The target is a bacterial protein with a rubrerythrin diiron-binding domain: MPSPNQCSIDMLSTALEMEEKGKAFYQKARGSCRNPQCQEIFSALMEDEVIHTARIKQIHNKLTSGKCWTGDWESIKGFSGDPDLLFRNLAGKGGKKIKAKTTDLEAVDIGLDLESASVKFYQEHRARATDPIEAAFLDQMILEESGHWKALKDTRYYLTDPEGWFMEKERAGLDGV

The starting design is a 70-residue minibinder: ESEEEEKEIKDILEKIARILRFSKKINTKIDDDDIFQIKMIIKSNTGGDPKAYKLLSFLLAFLIFYFNNS

Here is the predicted structure of the unmutated complex.
């Protein structure tokens, strides 16, 4: 019997594929990367995509079974779009300089494009969402995917100007207690 | 047709080219995972124009087939 949530089911199917393909890219990028900070950020993004997949699968299974949106997805926690948590390990390792390769920068730039596309996807569906629980899910996904973009942007800064990056982080630590 | 449309297409092609260059540098072929992500980039950057999306998707499929078989 067709679900009254068929648009939501179709959205979740696409979202699931997006998250799985994003994970596959970050796994490939991580494998090609020799820079420990790149390896760490790609690993963290891969792990968060697994969490997103679990959330999406849970909801998708409920809706295809004829059930309604519930808030149960909230119990499946990621790093919640807080890019500072992604980079706290980097700041704590001391100012180690690591040469960037052009393949590392290209992987980060591809990641920025993929995360931007994910944000736009969720934003478009958010604009059409009428169920408040679906709207809350989409708001959270937008927040977390935007956090991925910001983490990659910060990684790009580090790769192109590591001394500037460390000076900015030192100043933030001194000023932003 | 317009300078702004040309710039949008050029920007999309640069994003696609980046993916192709990356795969070349790490000696991998473009697979179905990459193709899906490229199609999502095309869709998000065409502003919902279905003709541009369809045209760019067909061109991309040809380029990826050629790249993987050359």
């Amino acid at each position: 019997m067709p679900s009254p949530n068929q648009c939501s089911i179709d959205m979740l199917s696409t979202a699931l594929e997006m998250e799985e393909k994003g994970k596959a890219f970050y796994q490939k990028a991580r494998g090609s990367c020799r820079n420990p900070q790149c390896q760490e950020i790609f690993s963290a993004l891969m792990e968060d995509e697994v969490i997103h997949t679990a959330r999406i699968k849970q909801i998708h299974n409920k809706l295809t079974s004829g059930k309604c949106w519930t808030g149960d997805w909230e119990s499946i926690k990621g790093f919640s779009g807080d890019p500072d948590l992604l980079f706290r390990n980097l700041a704590g390792k001391g100012g180690k300089k690591i040469k960037a390769k052009t393949t590392d920068l290209e992987a980060v730039d591809i990641g920025l494009d993929l995360e931007s596309a994910s944000v736009k996807f969720y934003q478009e569906h958010r604009a059409r969402a009428t169920d408040p629980i679906e709207a809350a899910f989409l708001d959270q996904m937008i927040l977390e995917e935007s956090g991925h973009w910001k983490a990659l942007k910060d990684t790009r800064y580090y790769l192109t100007d590591p001394e500037g990056w460390f000076m900015e982080k030192e100043r933030a630590g001194l000023d932003g207690v | 047709e317009s300078e702004e449309e040309e710039k949008e297409i050029k920007d999309i092609l640069e994003k696609i080219a980046r993916i192709l260059r990356f795969s070349k540098k790490i000696n991998t072929k473009i697979d179905d995972d990459d193709i899906f992500q490229i199609k999502m980039i095309i869709k998000s950057n065409t502003g919902g124009d279905p003709k541009a999306y369809k045209l760019l998707s067909f061109l991309l499929a040809f380029l990826i087939f050629y790249f993987n078989n050359s």

The site lies on two helical stretches of the target, one running from Glu17 to Ser32 and the other from Thr102 to Phe121. Its nonpolar side chains include Met18, Phe25, Ile110, Leu114 and Phe121, and among its charged ones are Lys21, Lys28, Glu106 and Asp113. The binder meets this surface with two helices, the first carrying Ile19, Phe22 and Lys25, the second Phe36, Gln37, Met40 and Ile41. All structures and binding outcomes described here are computed, not measured. Each variant is built on the best design so far and compared with it.

The variant with leucine in place of Ile19 shows reduced predicted binding. The binder's isoleucine rests against the target's Ile110, and leucine offers the same nonpolar bulk with its branch one carbon farther out. The shape may matter, but the variant cannot be placed on the target with confidence, so the cause is uncertain. Ile19 stays.

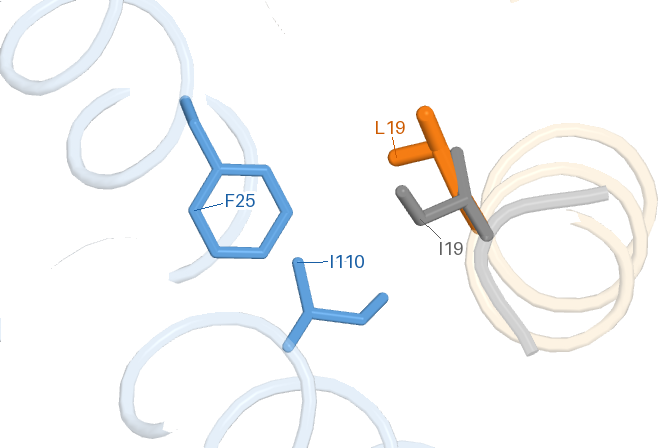
Leucine in place of Ile19 near the target's Phe25 and Ile110, with the old side chain in gray, the new one in orange and target residues in blue. Dashes in these pictures mark polar contacts in a single prediction; the text goes by what most predictions agree on, which may be fewer bonds.

Consider leucine in place of Gln37. The predicted affinity rises greatly. Glutamine lies against the target's Lys21 and Leu114; leucine keeps both and adds the target's Phe25. Nearby, the binder's Met40 shifts from the target's Phe121 toward Leu114 and Ala117. Leucine plausibly fits this largely nonpolar spot better than the long, amide-tipped glutamine does, and this variant becomes the best design so far.

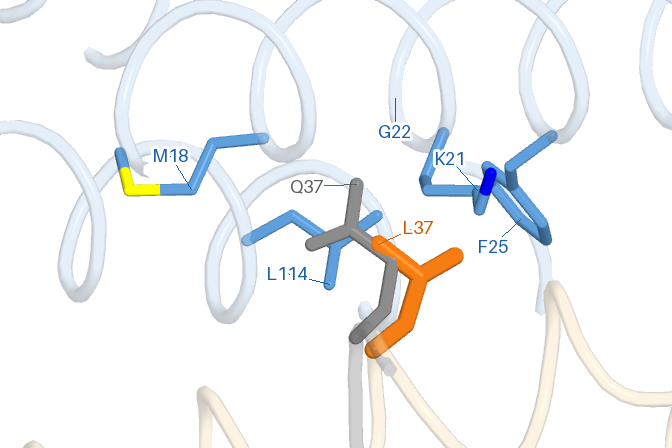
Leucine in place of Gln37, with the target's Lys21, Phe25 and Leu114.

In a word, the predicted effect of phenylalanine in place of Met40 is neutral. Both side chains touch the target's Met18 and Ala117. The ring reaches the target's Ser118 and Phe121 but gives up Leu114, apparently an even exchange, and the mutation is not carried forward.

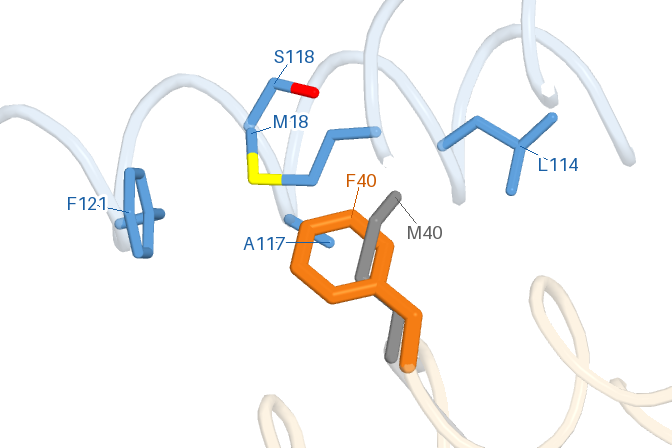
Phenylalanine in place of Met40, among the target's Met18, Leu114, Ala117, Ser118 and Phe121.

The next variant combines asparagine in place of Leu37, phenylalanine in place of Met40 and alanine in place of Ser44. Together they raise predicted binding. Asparagine loses the target's Phe25 but stays against Lys21 and Leu114, and its short amide side chain forms a hydrogen bond to the Lys21 backbone. Phenylalanine makes the same exchange as before. Alanine, which favors a helix more than serine does, keeps the contact with the target's Ala117. The gain cannot be assigned to any one mutation, and all three are carried forward.

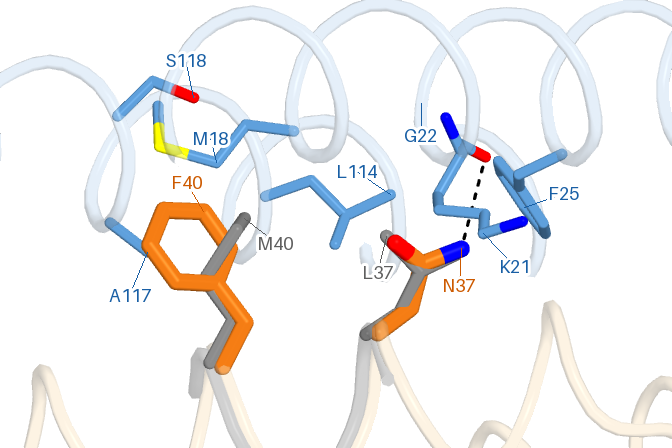
Phenylalanine in place of Met40 and asparagine in place of Leu37, with the target's Met18, Lys21, Leu114 and Ala117.

The variant with tyrosine in place of Ser23 shows improved binding in the model. Serine has no lasting contact with the target, whereas tyrosine reaches the target's Lys28. An aromatic ring can lie along the hydrocarbon stem of a lysine, and this added surface probably helps, even though the binder's Arg21 loses its salt bridge to the target's Glu106. This is now the best design so far.

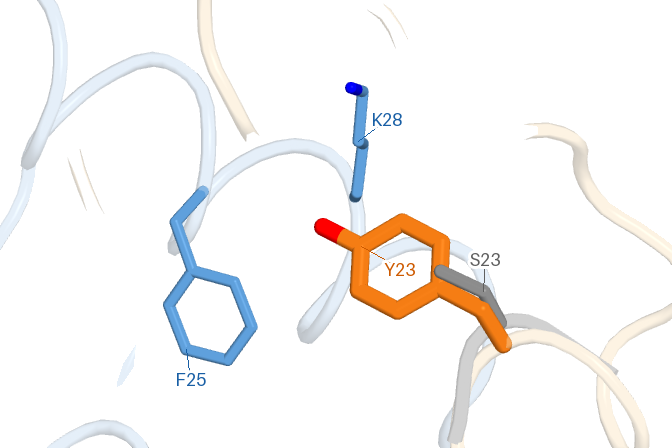
Tyrosine in place of Ser23, beside the target's Phe25 and Lys28.

Consider glycine in place of Tyr23, glutamate in place of Asp31 and tryptophan in place of Phe40. Predicted affinity falls sharply. Glycine gives up the contact with the target's Lys28 and may loosen the first helix, while glutamate preserves the salt bridge from the binder's loop to that lysine. Tryptophan keeps the target's Met18 and Phe121 but trades Ala117 and Ser118 for Thr14. Either the missing ring at 23 or the larger one at 40 could be responsible, and the set is dropped.

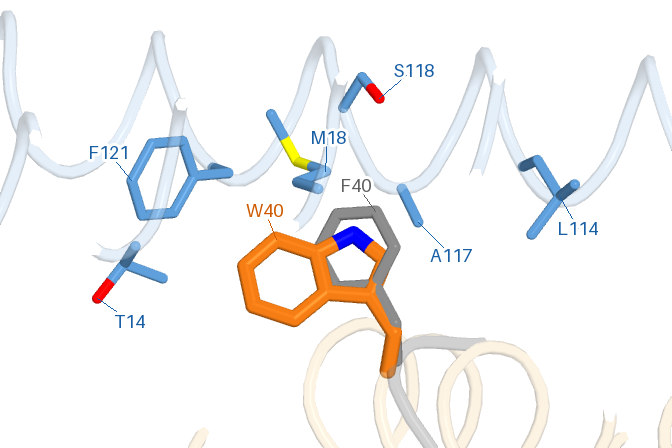
Tryptophan in place of Phe40, with the target's Thr14, Met18, Ala117 and Phe121.

The prediction for isoleucine in place of Phe22 is much worse. The binder's phenylalanine spans the target's Phe25, Thr103, Glu106, Ala107 and Ile110, linking both helical stretches, and isoleucine retains only Glu106 and Ile110. The binder's Lys25 also loses its hydrogen bond to the target's Thr102. A shorter side chain that branches close to the backbone seems unable to fill this space, so Phe22 stays.

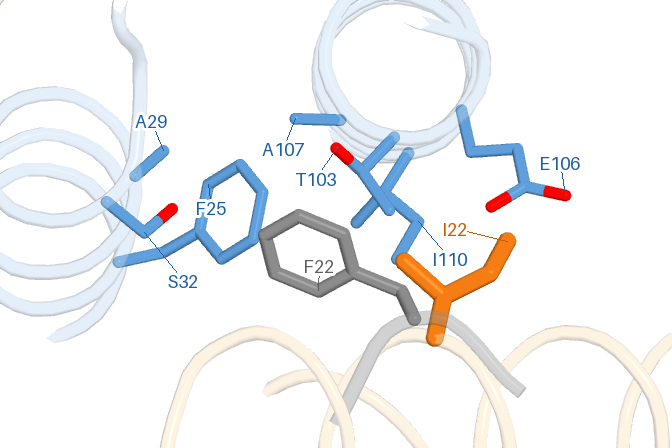
Isoleucine in place of Phe22, with the target's Phe25, Thr103, Glu106, Ala107 and Ile110.

Here methionine in place of Phe22 keeps predicted binding steady. It loses the target's Phe25 and Thr103, but holds Glu106, Ala107 and Ile110 and extends to Ala29. Since methionine serves where isoleucine does not, the position appears to need nonpolar reach more than an aromatic ring. With nothing gained, phenylalanine is retained.

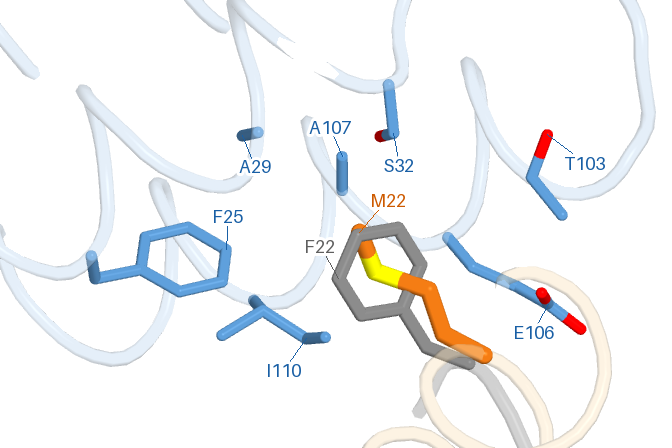
Methionine in place of Phe22, with the target's Ala29, Glu106, Ala107 and Ile110.

The variant with tryptophan in place of Asp33 shows essentially unchanged predicted binding. Aspartate forms a salt bridge with the target's Lys21 and touches Ala24. Tryptophan gives up the charge pair but lies against both residues and the target's Glu20 as well. The broader contact may offset the lost bridge, and the design keeps Asp33.

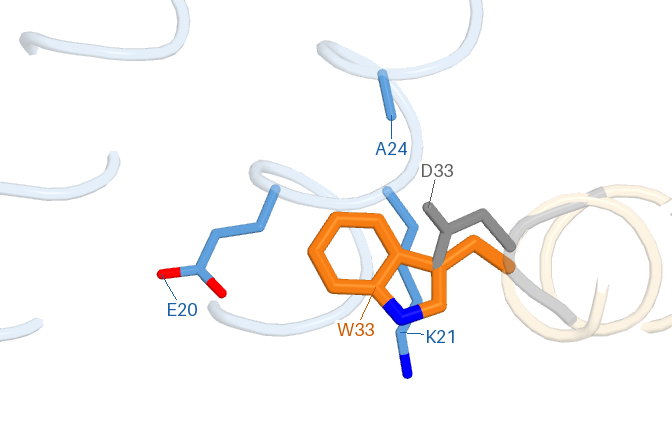
Tryptophan in place of Asp33, against the target's Glu20, Lys21 and Ala24.

Consider arginine in place of Lys25, tryptophan in place of Asp31 and lysine in place of Ile41. Predicted affinity is greatly lowered, and the model finds no reliable arrangement for the complex. The original residues tie the binder to the target's Thr102 and Glu106 (Lys25), Lys28 (Asp31), and Asp113 and Leu114 (Ile41). The mutations enlarge one cation, remove an anion and put a charge where a nonpolar side chain sat. Which matters most is unknown, and none is kept.

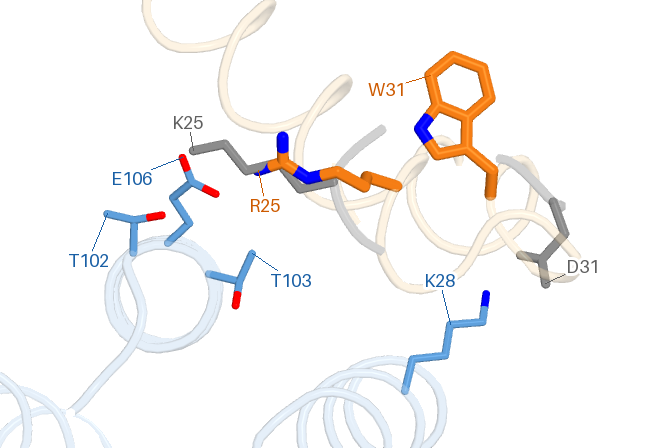
Tryptophan in place of Asp31 and arginine in place of Lys25, laid onto the earlier design's pose near the target's Lys28, Thr102 and Glu106.

For methionine in place of Phe40, the computed verdict is neutral. Methionine still touches the target's Met18 and Phe121, though it loses Ala117 and Ser118. This agrees with the earlier swap in the opposite direction and suggests that the ring contributes little that methionine cannot. Phe40 remains.

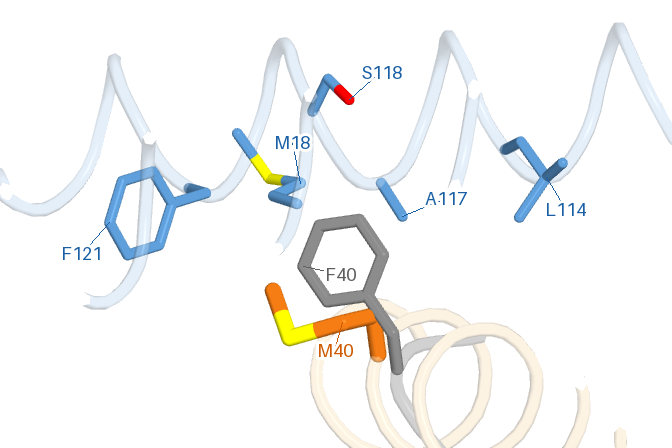
Methionine in place of Phe40, with the target's Met18, Ala117, Ser118 and Phe121.

Histidine in place of Phe40 also holds predicted binding level. The smaller, polar ring keeps the target's Met18 and Ala117, loses Phe121, and forms hydrogen bonds to the side chain and backbone of the target's Ser118. These bonds may compensate for the lost nonpolar contact, but the best design so far is unchanged.

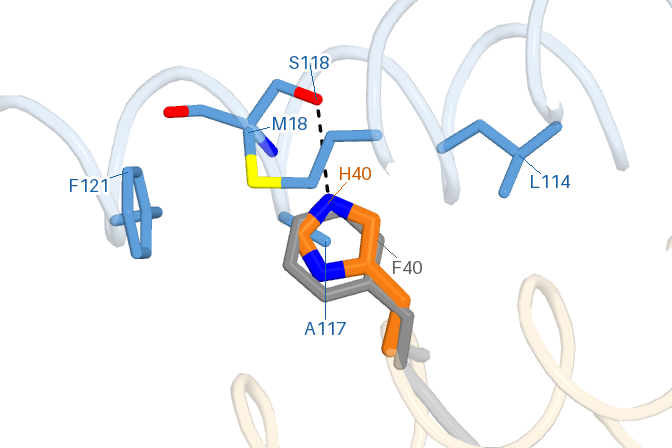
Histidine in place of Phe40, with the target's Met18, Ala117 and Ser118.

The variant with serine in place of Ile41 shows greatly reduced predicted binding. Isoleucine sits against the target's Asp113 and Leu114, whereas serine only grazes Asp113 and Ala117. The backbone hydrogen bond between the binder's Ala44 and the target's Lys120, present in the best design so far, also disappears. A small polar side chain probably leaves Leu114 poorly covered, and Ile41 is retained.

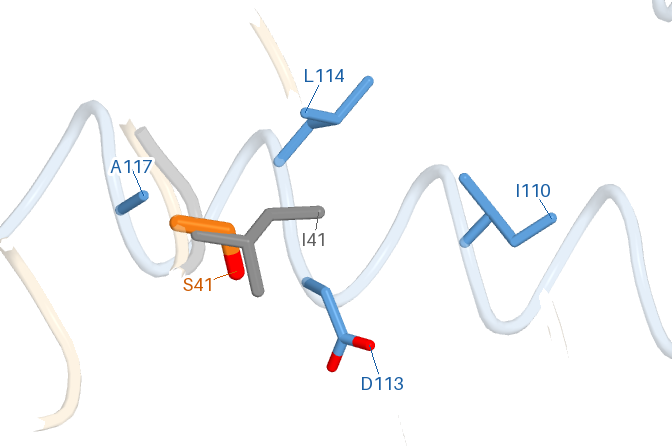
Serine in place of Ile41, near the target's Asp113, Leu114 and Ala117.

Consider tryptophan in place of Tyr23, serine in place of Asp34 and tyrosine in place of Phe36. The expected affinity drops steeply. Both new rings keep their predecessors' partners on the target: Lys28 for position 23, and Glu17, Met18 and Lys21 for position 36. Serine, however, loses the salt bridge that Asp34 makes with the target's Lys28. That loss is the most visible suspect, although this variant does not isolate it. The set is discarded.

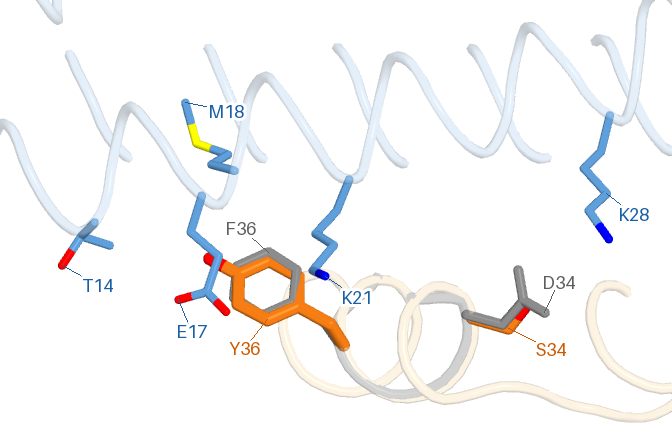
Tyrosine in place of Phe36 and serine in place of Asp34, with the target's Glu17, Met18, Lys21 and Lys28.

Histidine in place of Asp34, on its own, is predicted to be much worse. It still touches the target's Lys28 but has no negative charge to pair with it, and the binder's Tyr23 moves from that lysine to the target's Phe25. Taken with the serine variant, this suggests that position 34 needs its carboxylate and that contact alone is no substitute. Asp34 stays.

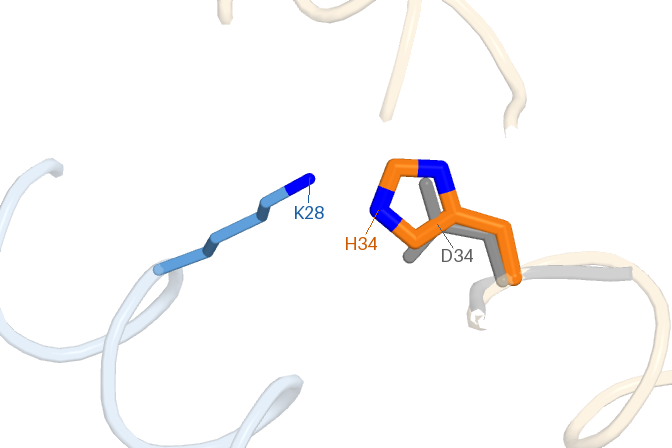
Histidine in place of Asp34, beside the target's Lys28.

Here leucine in place of Asn37 leaves predicted binding about where it is. Leucine gives up the hydrogen bond to the backbone of the target's Lys21, keeps its hold on Lys21 and Leu114, and adds the target's Gly22. Asparagine is retained, though the tie suggests that it was not by itself the source of the earlier three-mutation gain.

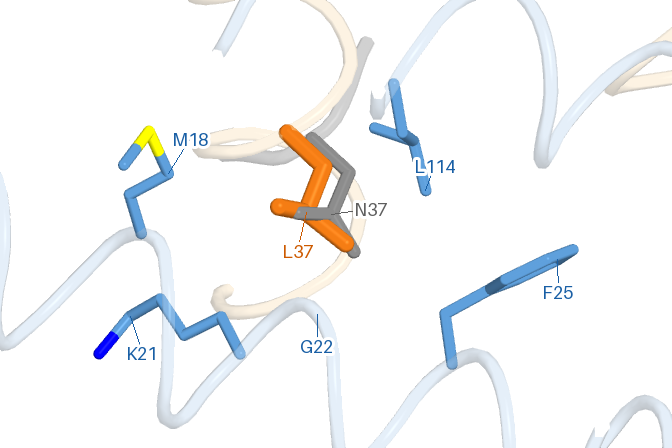
Leucine in place of Asn37, with the target's Lys21, Gly22 and Leu114.

The variant with valine in place of Phe22, glutamate in place of Asp33 and serine in place of Ala44 shows much weaker predicted binding. Valine, like isoleucine, reaches only the target's Glu106 and Ile110. Glutamate moves its salt bridge from the target's Lys21 to Lys28, and serine keeps the target's Ala117 but lacks the backbone hydrogen bond to Lys120. The resemblance to the isoleucine variant points to position 22, without clearing the other mutations. None is carried forward.

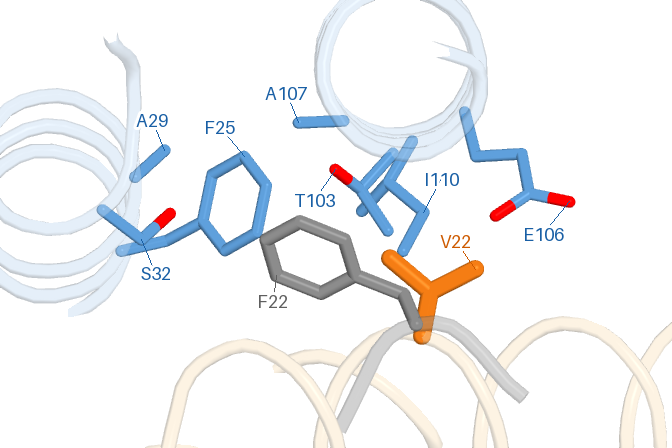
Valine in place of Phe22, with the target's Phe25, Ala107, Glu106 and Ile110.

Consider methionine in place of Asn37. Predicted affinity is neither raised nor lowered. Methionine leaves the target's Lys21 and its backbone, and settles against Phe25, Ile110 and Leu114. Nonpolar contact and a backbone hydrogen bond seem to be comparable ways of using this position, though the contacts do not fully explain why glutamine fares poorly. Asn37 stays.

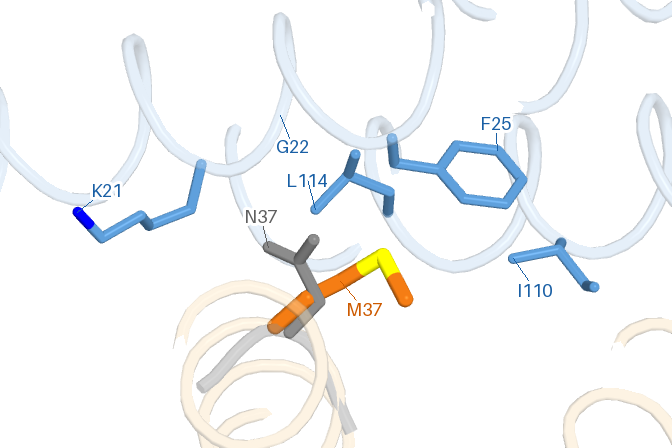
Methionine in place of Asn37, with the target's Lys21, Phe25, Ile110 and Leu114.

The best design overall has tyrosine in place of Ser23, asparagine in place of Gln37, phenylalanine in place of Met40 and alanine in place of Ser44. It is predicted to bind far better than the starting design, with a confidently modelled interface.

Its sequence is: ESEEEEKEIKDILEKIARILRFYKKINTKIDDDDIFNIKFIIKANTGGDPKAYKLLSFLLAFLIFYFNNS

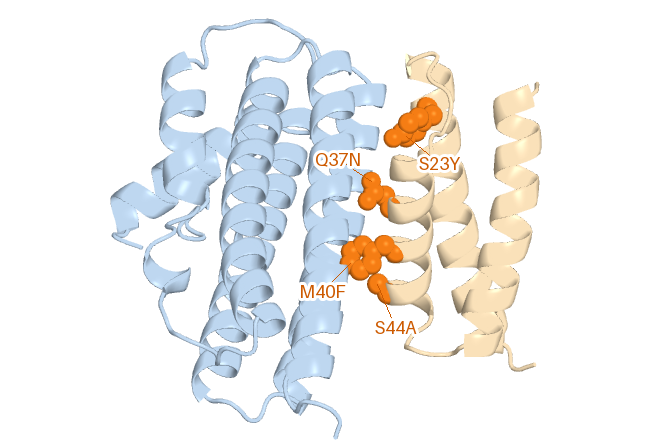
The final complex, with the target in pale blue, the binder in pale orange and the side chains that differ from the start as orange spheres.

Against this target, the predictions favor a well-filled nonpolar center flanked by matched charges. Binder position 22 needs a long nonpolar side chain, phenylalanine or methionine, that reaches the target's Ala107 as well as Ile110. Position 41 favors isoleucine against the target's Leu114, and position 19, less certainly, isoleucine against Ile110. The target's Lys28 is best met by aspartate at binder position 34, with tyrosine at 23 alongside. The binder's Lys25, Asp31, Phe36 and Ala44 also make interface contacts, but they change only in combinations, so their separate worth is unsettled.

Other binder positions allow a choice. Position 37 does about equally well with asparagine, leucine or methionine, position 40 with phenylalanine, methionine or histidine, and position 33 with aspartate or tryptophan. The predictions argue against short, branched side chains at 22, a small polar one at 41, glutamine at 37, and loss of the negative charge at 34.